The binder, an antibody Fv, covered a surface of strands, adjoining loops and a short, positively charged helical segment on an alkaline proteinase inhibitor/outer membrane lipoprotein Omp19 domain-containing protein from Hyphomicrobiales. All structures were predicted, and effects on binding were computed from them rather than measured.

Target sequence: MSVARLLRTCFIQAPLIPFAMLAALSAEPAGADEPLAKVIADGKPWEMFVVKRRASNILVFRPDGGGTISDGLASIHPTWRAVPGGICVRPKPGDAERCLDLARTKDGIAASQNGRTVWVLKR

Starting binder: VH: EVKLEESGGGLVQPGGSMKLSCVASGITISNYWLSWVRQSPEKGLEWVAEIMSKSYNYATHYAASVKGRFTISRDDSKSSVYLQMNNLRPEDTGIYYCTTYILTSRLMSYWGQGTSLTVSS VL: DIVLTQSPASLAVSLGQRATISCRASESVNDIGFNYLNWFQQRPGQPPKLLIYAASNLASGVPARFSGSGSGTDFSLNIHPMEEDDTAMYFCQQNKDMPATFGGGTKLEIK

The two are predicted to dock like this:
């Protein structure tokens, strides 16, 4: 029952974004200094929309390099690290890392691999 | 307790039209994505169409075999979802189930009892 | 589309024994550590009912004699001990990629 309600919370991220500065796939409106991996990893939930699935997970990454990704029923506890222009995520100990390029967009933070967006993080 | 009840199936000739309905109780469907899945002896279980919730602008998606002929819609105030089927073909014959996803998982958790459609001369 | 191949197509198992049903995916259904492979039971005259989600998690109200295992492309549903009420069709289903797809089914009955 409560899984569906987690997805409705906190999708209002647009009130401070000027329309003219949100052209598709544009970087931040003005001179952002902070790596996007660190912006993501603030310990608070993100909607992680998975493009190929047309569905969302709930992602929480913490400053200590840990996190949780939940599909509403099951959870995994990945680790992450910041890299230039992106983030690398290890789903569990022993797994290969998956490294993604990060960019701000009008819809949130896009994560890309080989030039193709695979996730959009929304808040 | 969640219950989905389909209706509107029957016998129809090729090229005809039919509209299926699904009424939900025990849940507030405005928060759910809904879909139709059909079952036939020849093709087994086959996803047909889906409609997302209001917060996703009621976006719709269709299986390639029905795109352009079928239209899924919903009326949240009546706790209902519909499937308008046009230009029906014999291969559309089957039992049509209404389903709900658990929203983020795309997990088909609740199913109705199904309504039977036969497309035959 | 991801094709799911189930085996066997039909299976008869004595009461109290173990039934094992296999599902092979044409490509991995794993994404970021989730195996998006589910199992459904369909008793005669009834709709499908969710048994197992994400490869190995029991759905609410499903008896512990059902279990799921596997990862990537190869998955199994295990029923032990077999009971009379388990006579049904069993389907695997993937929800990793759209469109969602189902296996062809396995008919399970008492020997």
């Amino acid at each position: 029952m409560s899984v569906a309600r987690l997805l409705r919370t906190c999708f209002i991220q647009a009130p401070l974004i000027p329309f003219a500065m949100l052209a598709a796939l544009s970087a931040e409106p003005a001179g952002a200094d902070e790596p996007l991996a660190k912006v993501i990893a603030d310990g608070k939930p993100w909607e992680m929309f998975v493009v190929k699935r047309r569905a969302s997970n709930i992602l929480v990454f913490r400053p200590d390099g840990g996190g949780t990704i939940s599909d509403g029923l099951a959870s995994i506890h990945p680790t992450w690290r910041a890299v230039p222009g992106g983030i690398c995520v290890r789903p569990k100990p022993g797994d290969a890392e998956r490294c993604l390029d990060l960019a701000r967009t009008k819809d949130g933070i896009a994560a890309s691999q080989n030039g193709r967006t695979v996730w959009v993080l929304k808040r | 307790e969640v219950k989905l009840e389909e209706s509107g199936g029957g016998l129809v000739q090729p090229g005809g039209s039919m509209k299926l309905s699904c009424v939900a109780s025990g849940i507030t469907i405005s928060n759910y994505w809904l879909s139709w899945v059909r079952q036939s002896p020849e093709k087994g279980l086959e996803w047909v169409a889906e409609i997302m919730s209001k917060s996703y602008n009621y976006a719709t998606h269709y299986a390639a075999s029905v795109k352009g002929r079928f239209t899924i819609s919903r009326d949240d105030s009546k706790s209902s979802v519909y499937l308008q089927m046009n230009n029906l073909r014999p291969e559309d014959t089957g039992i049509y189930y209404c389903t709900t996803y658990i929203l983020t998982s795309r997990l088909m958790s609740y199913w109705g009892q199904g309504t039977s459609l036969t497309v035959s001369s | 589309d991801i094709v799911l191949t189930q085996s066997p197509a039909s299976l008869a198992v004595s009461l109290g024994q173990r039934a094992t049903i296999s599902c092979r995916a044409s490509e991995s259904v794993n994404d970021i550590g989730f195996n998006y492979l589910n199992w459904f039971q369909q008793r005669p005259g009834q709709p499908p009912k969710l048994l197992i989600y994400a490869a190995s998690n029991l759905a609410s109200g499903v008896p512990a004699r059902f279990s799921g295992s596997g990862s990537g492309t190869d998955f199994s549903l295990n029923i032990h001990p077999m009971e009379e009420d388990d006579t049904a069709m069993y389907f695997c289903q993937q929800n990793k990629d759209m469109p969602a797809t189902f296996g062809g089914g396995t008919k399970l009955e008492i020997k």

Binder residues carry the prefix H: (heavy chain) or L: (light chain), while target residues have none. Numbering is sequential along each chain.

The first step combined H:N31H, H:T104S and L:Y53H. H:N31 had no stable target contact, H:T104 in CDR-H3 touched S56 and hydrogen-bonded to the D71 backbone, and the framework residue L:Y53 rested against L73. The variant ranked about the same as the start and was not kept. H:S104 hydrogen-bonded to the S56 backbone instead and L:H53 still met L73, suggesting an exchange of comparable contacts.

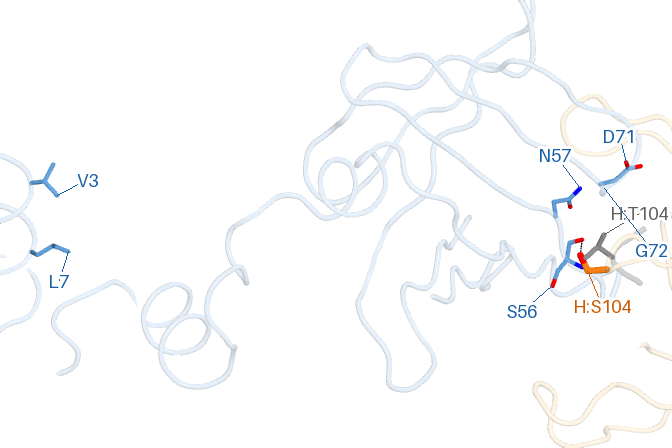
H:T104S near S56 and D71, with the old side chain in gray, the new one in orange and target residues in blue. Here and below, any dashes link polar atoms that lie close in one sampled model; some don't hold up in repeat predictions, and the text doesn't count them.

Next came H:I27K, L:I32V and L:F34H. H:I27 had no consistent partner, whereas in CDR-L1, L:I32 lay against V89 and W119, and L:F34 covered a patch including I69, A74 and I76. This design ranked far worse and could not be placed reliably on the target. Reduced hydrophobic contact from CDR-L1 was a plausible cause, although no single mutation could be blamed.

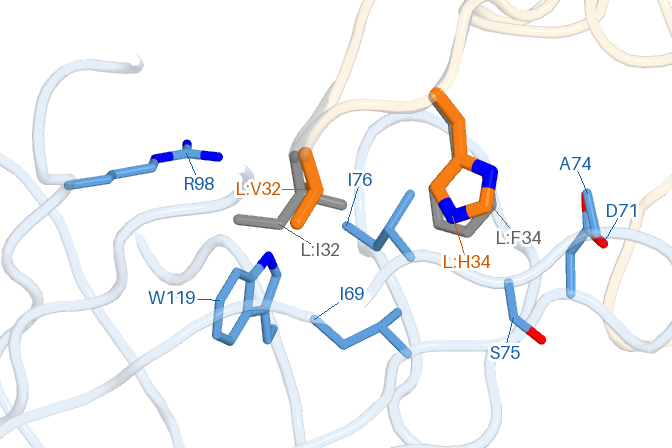
L:F34H and L:I32V with I69, A74, I76 and W119.

L:D97E lengthened a CDR-L3 side chain that formed a salt bridge with K52. The ranking was essentially unchanged, and the start remained the best design so far. Glutamate made the same bridge, so its extra reach apparently added little.

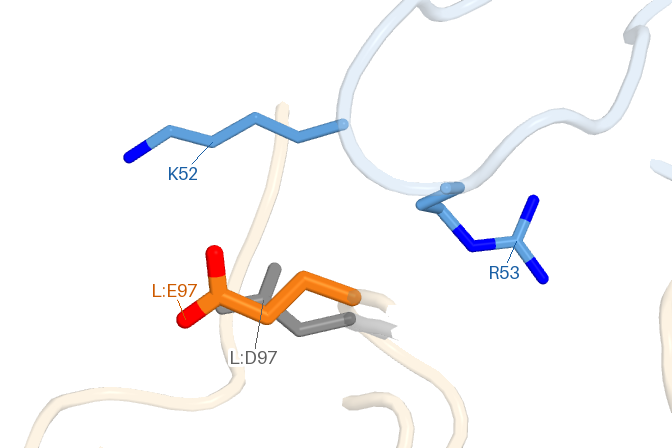
L:D97E beside K52 and R53.

The following step joined H:L107V, L:G33S and L:D97Q. H:L107 in CDR-H3 had touched L73, L:G33 in CDR-L1 had grazed I76 and P91, and L:D97 had paired with K52. Together they ranked worse. Valine still reached L73 and serine made only marginal contacts, while glutamine met K52 without a salt bridge. The binder also shifted, separating H:W33 from R54 and L:F34 from S70, so the lost charge was only one possible cause.

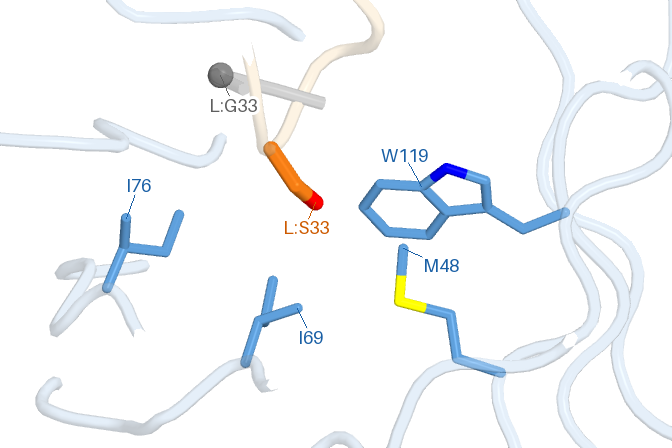
L:G33S near M48, I69 and I76, with the old binder superimposed on the new pose.

L:Y53W enlarged the framework ring lying against L73. It ranked level with the start and was set aside. Tryptophan also reached A74, but the binder moved, and H:S105 and L:N95 lost their backbone hydrogen bonds to R53, perhaps cancelling the gain.

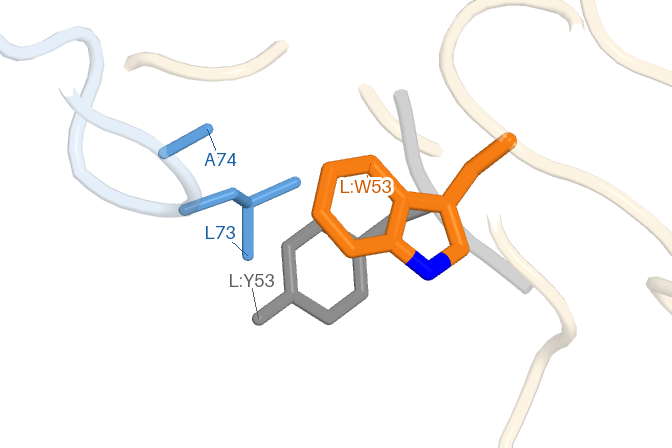
L:Y53W beside L73 and A74.

L:I32F placed an aromatic ring where isoleucine had touched V89 and W119. There was no appreciable change in rank, and isoleucine stayed. The ring additionally reached I69, I76, P91 and R98, and the L:G33 backbone bonded to K92. The patch seemed to accept extra bulk without rewarding it.

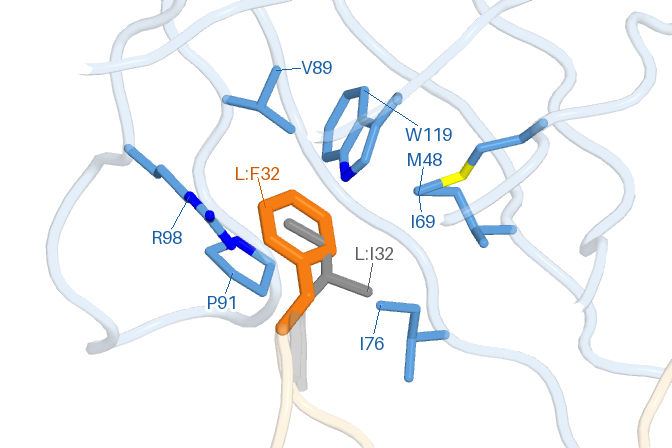
L:I32F among I69, I76, V89, P91 and W119.

L:G33P, L:Y36M and L:D97E were then made together, replacing the glycine near I76 and P91, a CDR-L1 tyrosine lying against R53, and the aspartate paired with K52. The combination ranked far worse, and no dependable binding geometry emerged. Since L:D97E alone had been neutral, suspicion fell on proline constraining the loop, on the loss of the tyrosine ring, or on both.

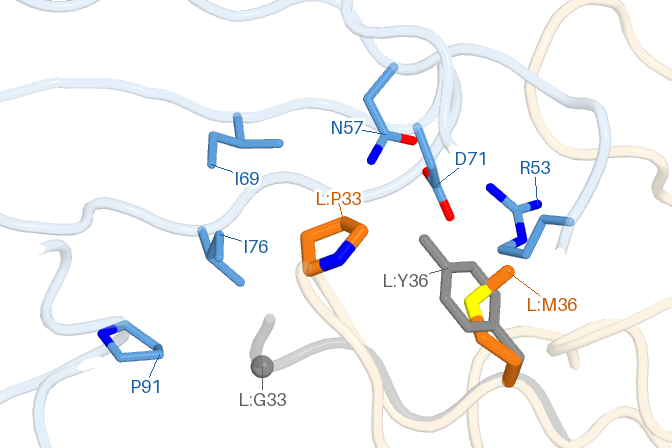
L:G33P and L:Y36M superimposed on the earlier pose, near R53, I76 and P91.

L:N95D added a negative charge to a CDR-L3 residue whose backbone hydrogen-bonded to R53. The variant ranked better and became the best design so far. Aspartate preserved that bond and formed a salt bridge with R53. Pairing this charge with almost no change in shape probably outweighed the loss of the L:D97 bridge to K52 and of the H:I102 contact with L73.

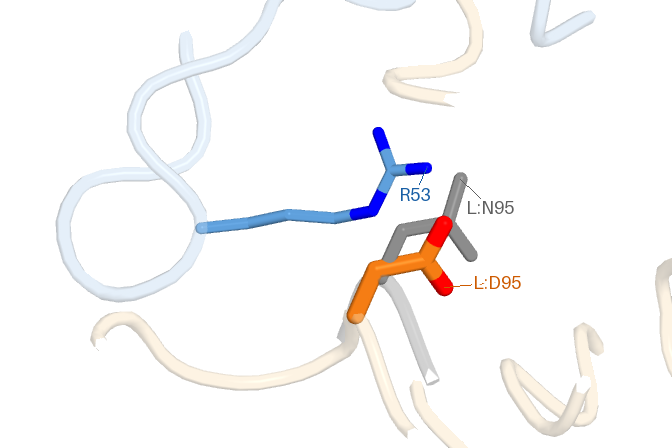
L:N95D beside R53.

On that background, L:M98Y replaced a CDR-L3 methionine that lay against R53 and R54 and shared a backbone hydrogen bond with K52. It ranked far worse. Tyrosine kept the backbone bond and the R54 contact but left R53, and the salt bridge between H:E50 and R54 disappeared. The rigid ring may have disturbed the fit around both arginines, a cost that the return of the L:D97 bridge did not offset.

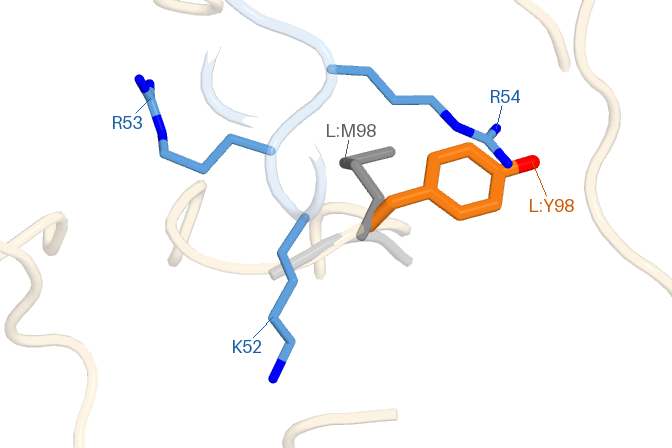
L:M98Y with K52, R53 and R54.

In CDR-H2, H:M52D put an acid in place of a methionine touching R54. The design ranked about the same and was not carried forward. Aspartate made no lasting target contact, which suggested that a nearby opposite charge was of little use without the geometry to pair.

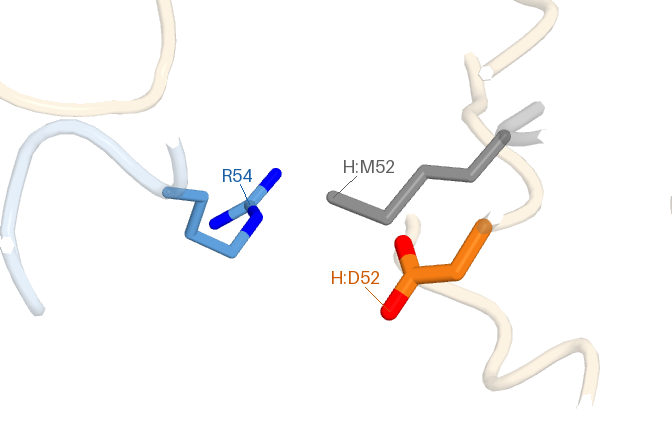
H:M52D near R54.

L:I32G removed the side chain that met V89 and W119. The result ranked far worse, with no trustworthy placement of the binder. Given that phenylalanine had been tolerated, this position probably needed hydrophobic bulk, although glycine may also have loosened the loop.

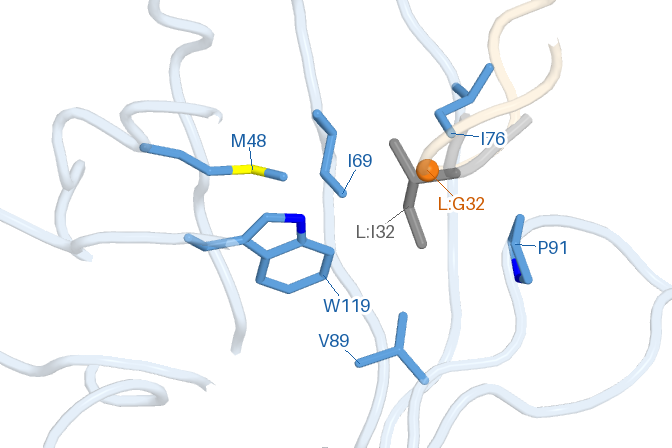
L:I32G with I76, V89 and W119.

H:E50F exchanged the CDR-H2 glutamate bridging to R54 for an uncharged ring. This variant ranked far worse than the best design so far, and its binding mode was uncertain. Loss of the charge pair was a likely reason, possibly compounded by crowding from the ring.

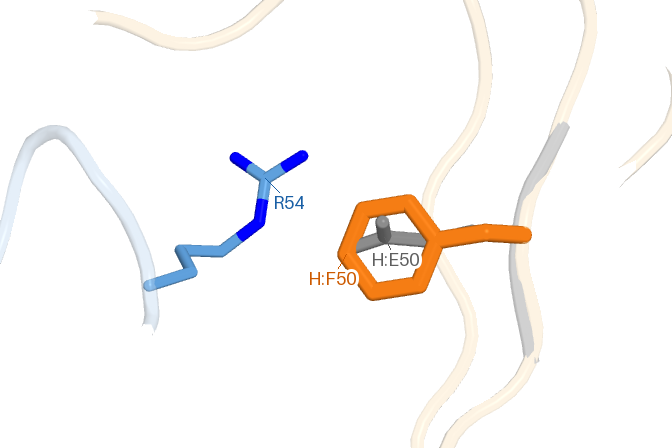
H:E50F superimposed on the earlier pose, beside R54.

L:Y36R introduced a positive charge where tyrosine had rested against R53. It ranked better and was retained alongside L:N95D. Arginine still lay against R53 but also formed a salt bridge with D71 and a hydrogen bond to N57. These gains apparently outweighed the adjacent like charges and the loss of both the L:D31 bridge to R98 and the L:F34 contact with D71.

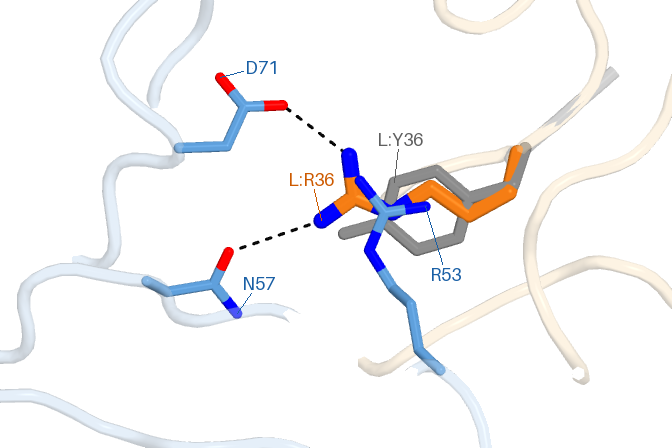
L:Y36R with R53, N57 and D71.

The next step combined H:W33I, H:Y56R and H:Y101A. H:W33 in CDR-H1 had touched R54, H:Y56 in CDR-H2 had hydrogen-bonded to E47, and H:Y101 in CDR-H3 had no regular partner. The design ranked better, and all three mutations were kept. H:I33 only brushed R54, H:R56 lay against F49, and H:A101 remained without a stable contact. New backbone hydrogen bonds joined H:L103 to S56 and H:S105 to D71, so CDR-H3 may have settled more closely, but the contribution of each mutation was unresolved.

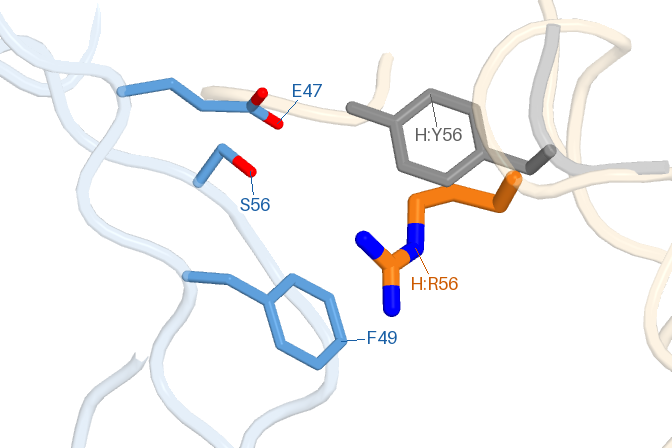
H:Y56R near E47, F49 and S56.

L:D97S shortened and neutralized a residue that by then touched K52 without a salt bridge. The ranking hardly moved, and aspartate was retained. Serine scarcely reached K52, while L:I32 picked up M48 and I69. The charge at L:D97 thus appeared dispensable in this background.

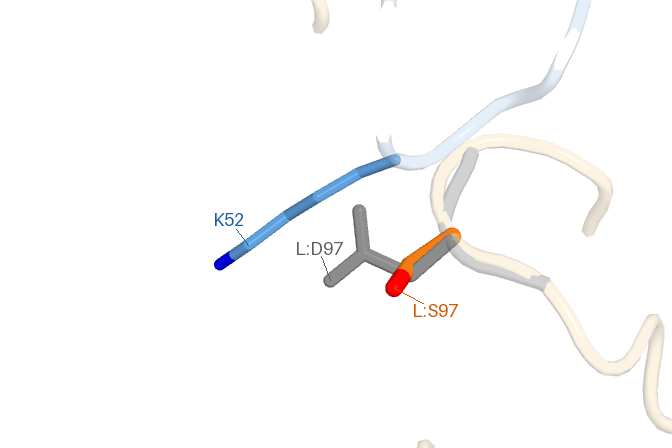
L:D97S beside K52.

L:R36N substituted a short, neutral amide for the arginine lying against R53 and bridging to D71. It ranked worse. Asparagine hydrogen-bonded to R53 and the L:D31 bridge to R98 returned, but D71 lost both its salt bridge and its backbone bond with H:S105. Engaging D71 seemed to matter more than relieving repulsion near R53.

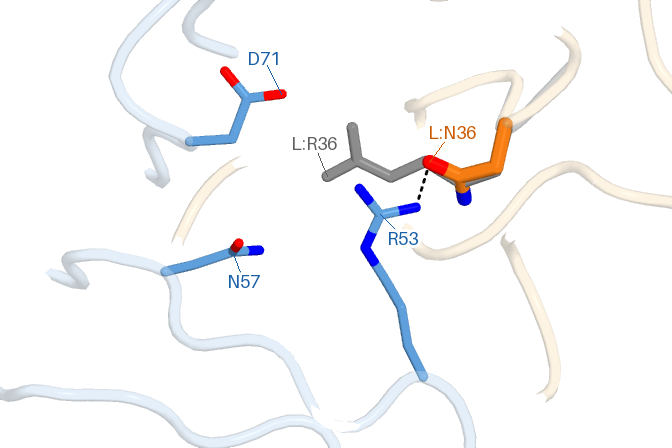
L:R36N with R53, N57 and D71.

The best design overall carried H:W33I, H:Y56R, H:Y101A, L:Y36R and L:N95D. It ranked far better than the start, and its interface was predicted with confidence.

Final binder: VH: EVKLEESGGGLVQPGGSMKLSCVASGITISNYILSWVRQSPEKGLEWVAEIMSKSRNYATHYAASVKGRFTISRDDSKSSVYLQMNNLRPEDTGIYYCTTAILTSRLMSYWGQGTSLTVSS VL: DIVLTQSPASLAVSLGQRATISCRASESVNDIGFNRLNWFQQRPGQPPKLLIYAASNLASGVPARFSGSGSGTDFSLNIHPMEEDDTAMYFCQQDKDMPATFGGGTKLEIK

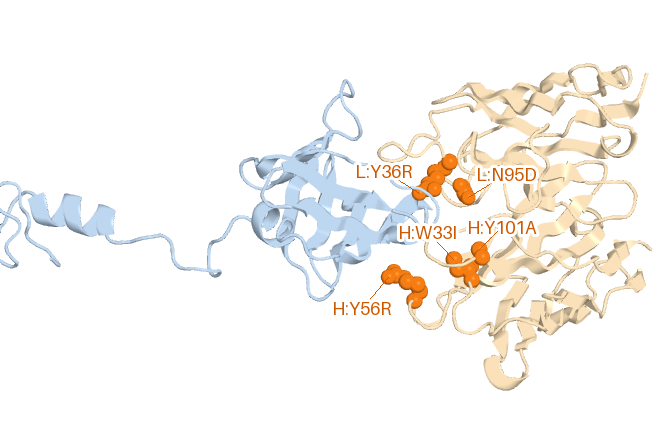
The final complex, with the target in pale blue, the binder in pale orange and side chains differing from the start as orange spheres.

The predictions favored a binder organized around R53, R54 and D71, with acids at L:D95 and H:E50 to pair with the two arginines and a long, basic side chain at L:R36 to reach the aspartate. They also favored hydrophobic bulk at L:I32 against V89 and W119, a flexible side chain at L:M98, and probably a nonpolar ring at L:F34 over I69 and I76. CDR-H3 supplied backbone hydrogen bonds to S56 and D71, with the three heavy-chain mutations supported only as a group. Larger rings at L:I32 or L:Y53 and single changes at L:D97 offered no predicted advantage. The changes to avoid were stripping the L:I32 side chain, shortening and neutralizing L:R36, and placing aromatic rings at H:E50 or L:M98.